The target is a ketosteroid isomerase-like protein from Amycolatopsis. The binding site spans one face of a helix and a neighbouring stretch of strands and loops.

Target sequence: MESTEIPGTATVAERYGAAWNAHDLDAIMALQGTDMVFRLHAAGFEPAVGAEAVRWQFAYFFRAWADMHFETTELSVGDELFINQYRFHATLVQPFPLHGEAVDPGGRVVVDGVDVITVVDGLVRTKDTYLDTLAMHRMLTAGRP

Starting 63-residue minibinder: MTVEEMVENLSPEEAFYYLFDKFMEIGLDFLRKKKKVTDKDFDEAFDLFISTYQQVKEGKAKL

Predicted complex (target, then binder):
């Protein structure tokens, strides 16, 4: 087995987005470094530090949100960082923490989001996710109880 | 804390966040033991979290 070339950041960005939209947690983890840090910038979430803590948090997201899809609207690629601006499509199918509440399942969201992702040696090192959580909360609670 | 204690002492939101924190702590416990975390390990912890939360909500609705 020959050591392959370290993929460039543009290639990582493409593979990472594809793995998320394929709902392939193993493929996502294979593109991340063991010292990965994930930060969902929303109340109720602490940073996940280390690959296995990140995996646990992502597995929760895949259980809580059906049919998650990240529709890229703009991808900006630097040498060791990429920024993916997207529309996030998903259906909430389990209770989820949002704005100090336990939001009940059943609603669907389409909201803007952005990931700021650093890449070191061809592997995702940090991921900072920002979502329009106010819009998300409104969409999930808009119906009368 | 037992379901009965949560029904008596916590709001639904407090119970959710308490159970959510315990669920996340189980994942950290696997890491501290240097155990390989399987899909089954996650599924069992997740199902316990969700089912316990549902029991608390049901218990509160009876009050």
């Amino acid at each position: 087995m020959e050591s392959t070339e370290i993929p460039g950041t543009a290639t990582v960005a493409e593979r990472y987005g594809a793995a998320w939209n394929a709902h392939d947690l193993d493929a996502i983890m294979a593109l991340q470094g063991t010292d990965m840090v994930f930060r969902l910038h929303a109340a109720g979430f602490e940073p996940a530090v280390g690959a296995e803590a990140v995996r646990w948090q992502f597995a929760y997201f895949f259980r809580a949100w059906a049919d998650m899809h990240f529709e890229t609207t703009e991808l900006s690629v630097g040498d060791e960082l990429f920024i993916n601006q997207y529309r996030f499509h998903a259906t909430l199918v389990q209770p989820f923490p949002l704005h100090g509440e336990a939001v009940d399942p059943g609603g669907r969201v389409v909201v803007d989001g952005v990931d700021v992702i650093t890449v070191v040696d061809g592997l995702v090192r940090t991921k900072d996710t920002y979502l329009d959580t106010l819009a998300m909360h409104r969409m999930l609670t808009a119906g009368r109880p | 804390m037992t379901v009965e204690e949560m029904v008596e002492n916590l709001s639904p939101e407090e119970a959710f966040y308490y159970l959510f924190d315990k669920f996340m702590e189980i994942g950290l416990d696997f890491l501290r033991k240097k155990k390989k975390v399987t899909d089954k390990d996650f599924d069992e912890a997740f199902d316990l979290f969700i089912s316990t939360y549902q029991q608390v909500k049901e218990g509160k609705a009876k009050l």

The binder's second and third helices lie against target Trp56, Tyr60 and Arg63 on the helical side, and Pro95 through Ala102 on the other. All structures and binding effects here are computed, and none has been measured.

## Mutant 1: K35G

Binder Lys35, in the loop between those helices, has no lasting contact with the target. Variant K35G behaves in the model as a severely compromised binder. Gly35 makes no steady contact either, but helix 2 changes its grip: binder Phe23 loses its backbone hydrogen bond to target Trp56, Ile26 leaves that ring, and Met24 moves to it from target Tyr60. Glycine may loosen the loop that positions the helices.

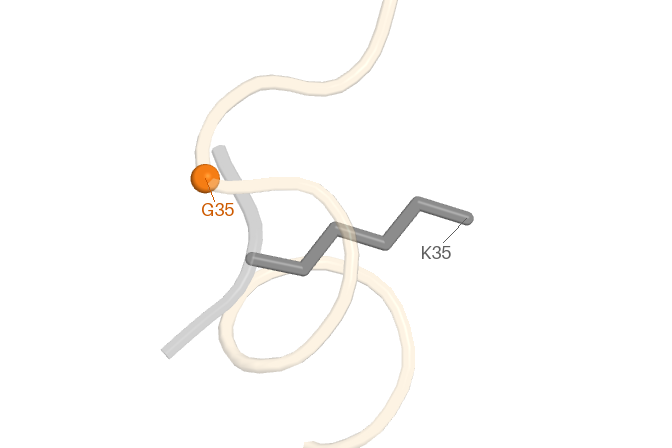
K35G, with no target residue close enough to draw; close-ups show old side chains in gray, new ones in orange and target residues in blue. Here and below, any dashes link polar atoms that lie close in one sampled model; the text follows the consensus of the predictions, so the two can differ.

## Mutant 2: E13D

Binder Glu13, early in helix 2, rests against target Glu101. With E13D introduced, predicted affinity holds steady. The shorter Asp13 keeps that contact and hydrogen-bonds to the backbone of target Ala102, while binder Tyr17 gains a bond to the backbone of target Gly100. These additions bring no clear benefit, so the starting design remains the incumbent.

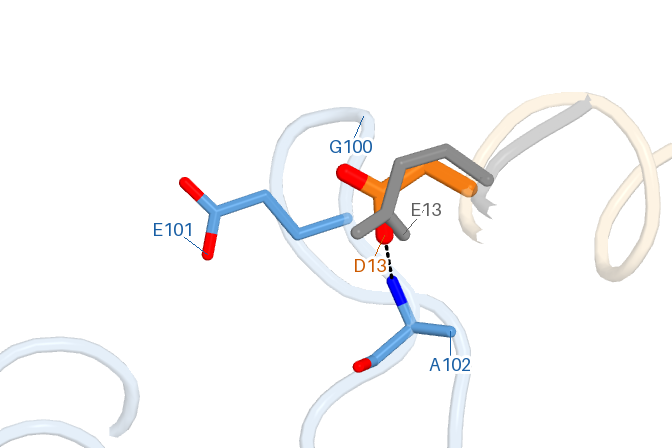
E13D beside target Gly100, Glu101 and Ala102.

## Mutant 3: K35R

Binder Lys35, which has no steady partner on the target, becomes another positively charged residue. The K35R variant is predicted to bind far less strongly, and no reliable bound arrangement emerges. Since arginine and glycine both fare badly, neither charge loss nor added flexibility alone accounts for the preference for lysine, and the contacts don't explain it.

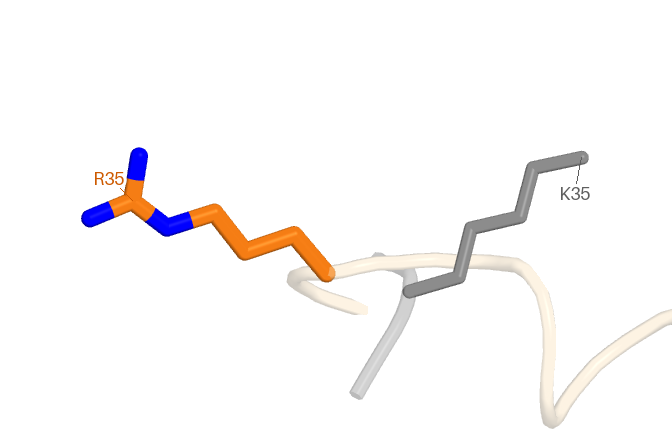
K35R laid onto the earlier design's pose, with no target residue near enough to draw.

## Mutant 4: E13V

Valine replaces binder Glu13, which touches target Glu101. The predicted result for E13V is a large setback, and the binder cannot be placed with confidence. Glutamate and aspartate are both tolerated, so this position may need a polar or acidic side chain. A β-branched residue could also destabilize the start of the helix.

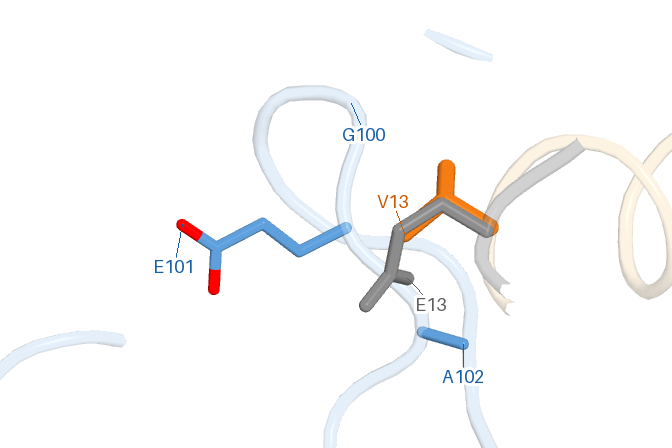
E13V laid onto the earlier design's pose, near target Gly100, Glu101 and Ala102.

## Mutant 5: F30I

Binder Phe30, late in helix 2, leans on target Trp56. All told, the F30I variant is expected to bind more strongly, and it becomes the incumbent. Ile30 has no persistent target contact, and binder Met24 and Ile26 lose touch with target Tyr60 and Trp56, respectively. Lost contacts don't explain a gain, though a smaller side chain might ease crowding around the tryptophan.

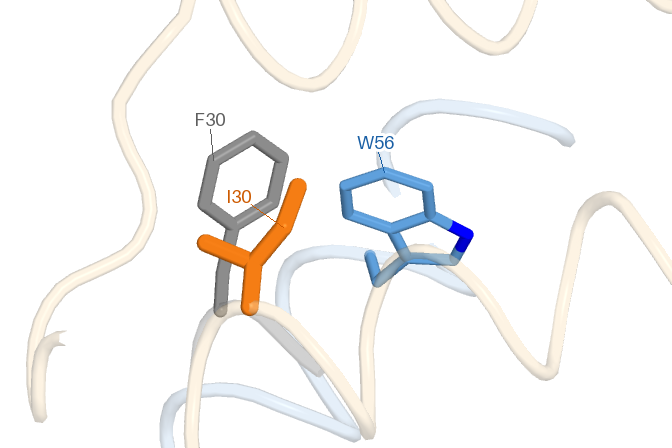
F30I next to target Trp56.

## Mutant 6: G27E

Binder Gly27, in helix 2, only grazes target Trp56. Variant G27E is modelled as a much poorer binder. Glu27 reaches target Ala53, whose methyl group offers nothing to a carboxylate. The helices probably approach too closely here to accommodate a long, charged side chain.

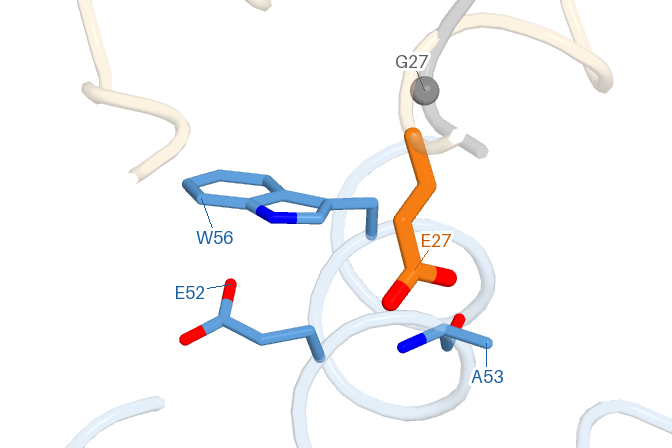
G27E with target Glu52, Ala53 and Trp56.

## Mutant 7: E13D/L31I

These mutations sit at opposite ends of binder helix 2, where Glu13 touches target Glu101 and Leu31 touches target Glu52. With E13D/L31I introduced, computed affinity rises, and both join F30I in the incumbent.

Asp13 again bonds to the backbone of target Ala102, and Ile31 covers target Ala53 as well as Glu52. Binder Ile30 now meets target Trp56, and the backbone of binder Val37 hydrogen-bonds to target Glu52. E13D alone was neutral earlier, so better seating around Ile31 is a plausible cause, but L31I is never tested alone and the two may cooperate.

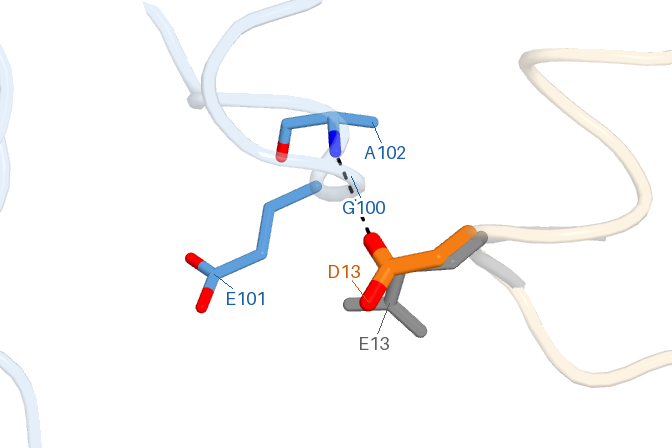
E13D near target Gly100, Glu101 and Ala102.

## Mutant 8: F16L/D41E

Binder Phe16, in helix 2, nestles among target Pro95, Phe96, Pro97 and Ala102, while binder Asp41, in helix 3, brushes target Trp56. The F16L/D41E variant is predicted to bind about as strongly as the incumbent and is not kept. Both new residues retain the old contacts. Binder Phe49 gains target Tyr60, while binder Tyr17 loses its bond to the backbone of target Glu101. Leucine apparently supplies enough nonpolar surface for the proline-rich patch.

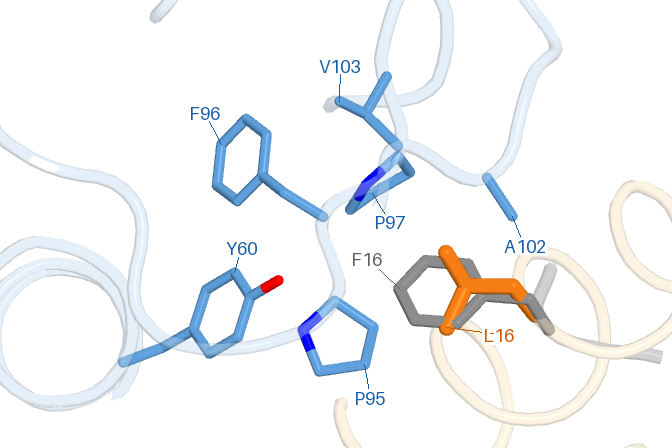
F16L among target Tyr60, Pro95, Phe96, Pro97 and Ala102.

## Mutant 9: L28Q

Binder Leu28, in helix 2, makes only glancing contact with target Ala53. In the prediction, L28Q is a neutral change, and the incumbent stays. Gln28 is just as marginal, suggesting that this position is exposed enough to take a polar group.

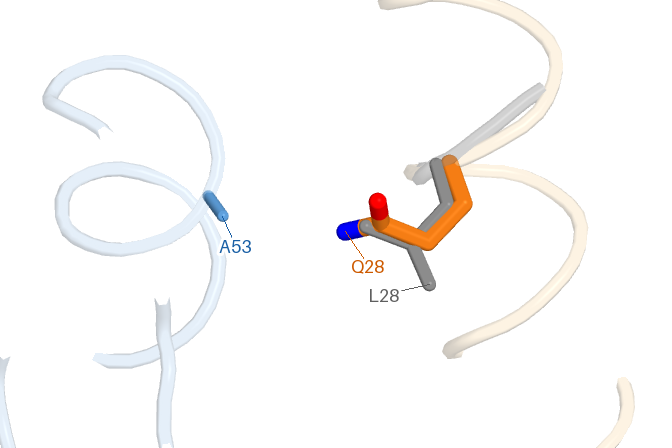
L28Q beside target Ala53.

## Mutant 10: L28I/V37A

Binder Leu28 skims target Ala53, while Val37, in the binder's loop, touches target Trp56 and bonds through its backbone to target Glu52. Overall, L28I/V37A binds no differently in the model and is set aside. Ile28 has no steady contact. Ala37 still meets the tryptophan but loses the hydrogen bond, and binder Ile30 slips off that ring. Those lost interactions therefore seem dispensable.

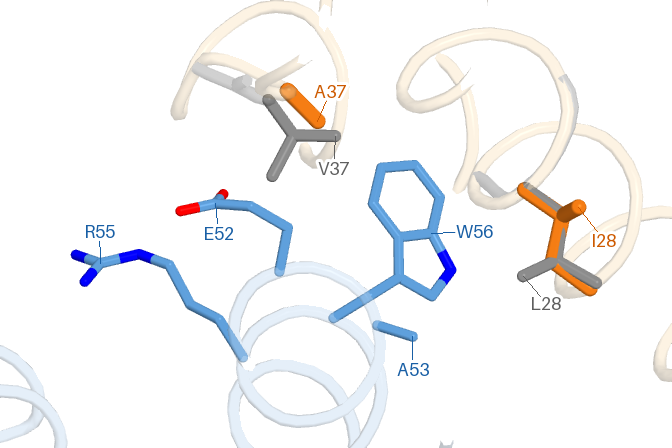
L28I/V37A with target Glu52, Ala53, Arg55 and Trp56.

## Mutant 11: Y53W

Binder Tyr53, in helix 3, lies against target Pro95. Variant Y53W is predicted to be equivalent to the incumbent, which stands. The larger ring also reaches target Ala102, and binder Met24 regains target Tyr60. Either aromatic residue probably covers the proline adequately.

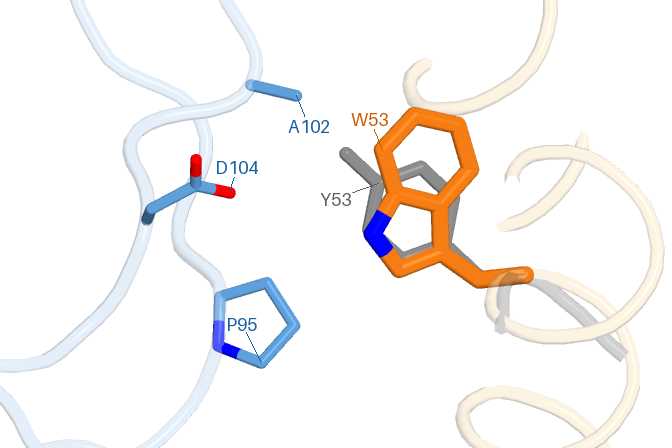
Y53W near target Pro95, Ala102 and Asp104.

## Mutant 12: I31R/I50M

Binder Ile31 contacts target Glu52 and Ala53, and binder Ile50, in helix 3, contacts target Pro95. With I31R/I50M introduced, predicted affinity falls. Met50 keeps the proline contact, but Arg31 forms no salt bridge with target Glu52 and merely brushes target Val49. Binder Lys57 loses its salt bridge to target Asp104, although binder Phe23 and Ile26 recover interactions with target Trp56. Lost packing at position 31 is a plausible cause, but the two mutations cannot be separated.

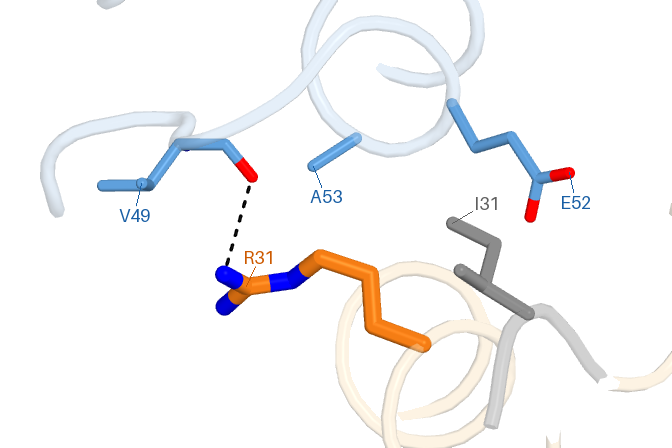
I31R with target Val49, Glu52 and Ala53.

## Mutant 13: Y17F

Binder Tyr17, in helix 2, lies across target Pro97, Gly100 and Glu101, and hydrogen-bonds to the target backbone at Leu98, Gly100 and Glu101. The Y17F variant is expected to bind about as strongly, and tyrosine stays. Phe17 preserves the packing without those bonds. The ring probably matters most, as a hydroxyl must give up bonds to water to form new ones.

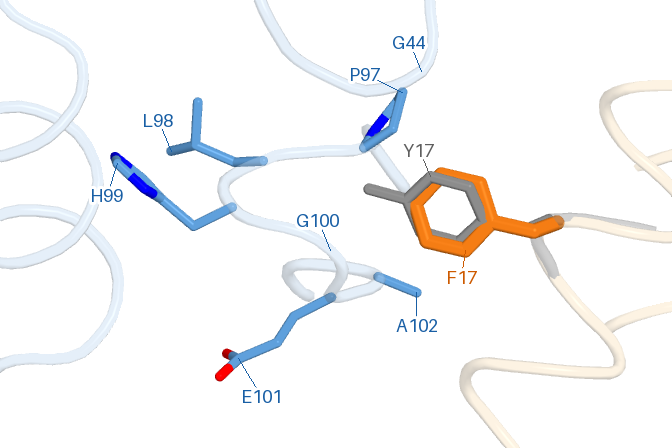
Y17F beside target Gly44 and Pro97 through Ala102.

## Mutant 14: F20L

Binder Phe20, midway along helix 2, bridges target Phe45, Tyr60 and Pro97. The computed verdict on F20L is neutral, leaving the incumbent unchanged. Leu20 loses target Phe45, but binder Met24 picks it up. Binder Tyr17 also reaches target Gly44, and binder Phe23 regains its backbone bond to target Trp56. The neighbours seem to compensate for the smaller side chain.

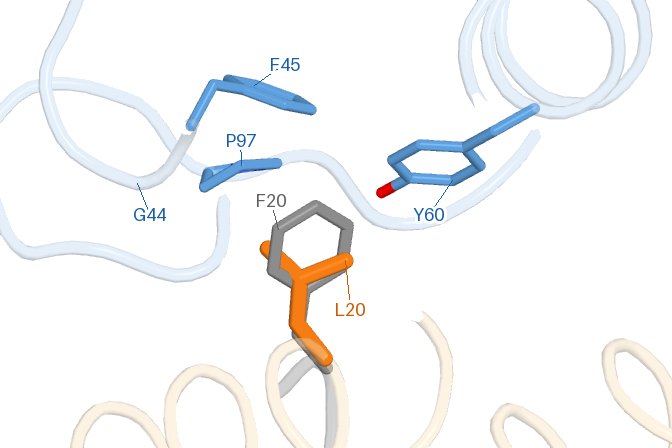
F20L among target Gly44, Phe45, Tyr60 and Pro97.

## Mutant 15: D47E

Binder Asp47, in helix 3, forms a salt bridge with target Arg63. All told, D47E is predicted to bind no differently and is not adopted. Glu47 has no lasting target contact. The bridge may be expendable because binder Asp43 also pairs with that arginine.

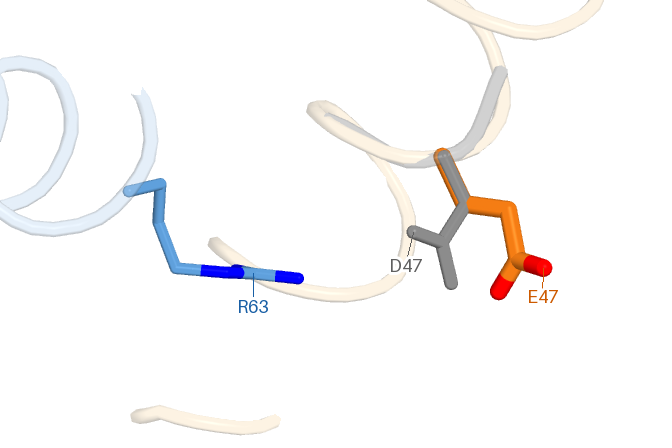
D47E next to target Arg63.

## Mutant 16: Y53W/K57R

In binder helix 3, Tyr53 touches target Pro95 and Lys57 pairs with target Asp104. Variant Y53W/K57R behaves in the model much like the incumbent, which is retained. Trp53 again adds target Ala102 and Arg57 preserves the salt bridge, while binder Tyr17 loses its bond to the backbone of target Glu101. Both mutations conserve the local chemistry, which likely explains the similar result.

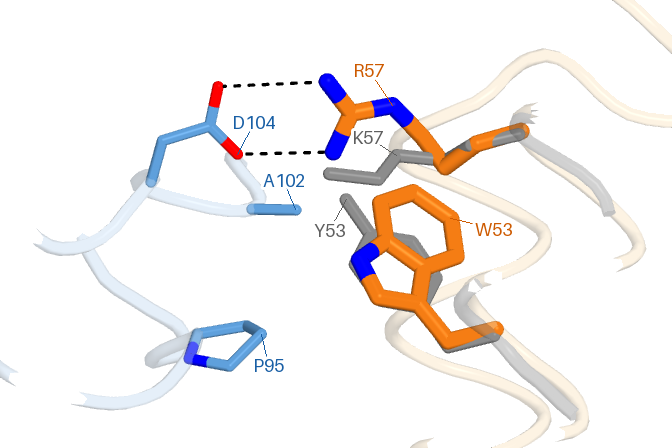
Y53W/K57R with target Pro95, Ala102 and Asp104.

## What this target wants

The best design is mutant 7, carrying E13D/F30I/L31I. It is predicted to bind far better than the start, with a confidently modelled interface.

Final sequence: MTVEEMVENLSPDEAFYYLFDKFMEIGLDIIRKKKKVTDKDFDEAFDLFISTYQQVKEGKAKL

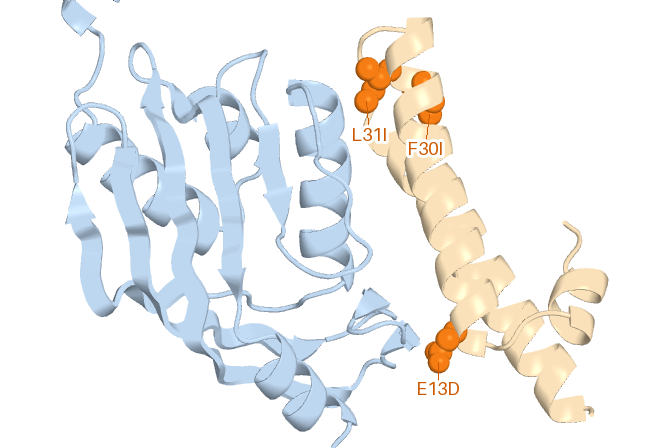
The final complex, with the target pale blue, the binder pale orange and the E13D/F30I/L31I side chains as orange spheres.

The predictions favor a nonpolar face spanning two patches. Binder Phe23, Phe42 and Phe46 cover the target helix around Trp56 and Tyr60. Binder Phe16, Tyr17, Ile50 and Tyr53 cover the region around target Pro95 and Pro97, and binder Phe20 links the patches. Leucine appears acceptable at binder positions 16 and 20, as do phenylalanine at 17 and tryptophan at 53. At the rim, binder Asp43 and Asp47 face target Arg63, and binder Lys57 faces target Asp104, though an individual salt bridge or hydrogen bond often makes little predicted difference.

Elsewhere on the binder, the predictions favor isoleucine at 30, isoleucine at 31 together with aspartate at 13, and keeping Gly27 and Lys35. They disfavor valine at 13, glutamate at 27, the I31R/I50M combination, and glycine or arginine at 35, even though Lys35 has no steady contact with the target.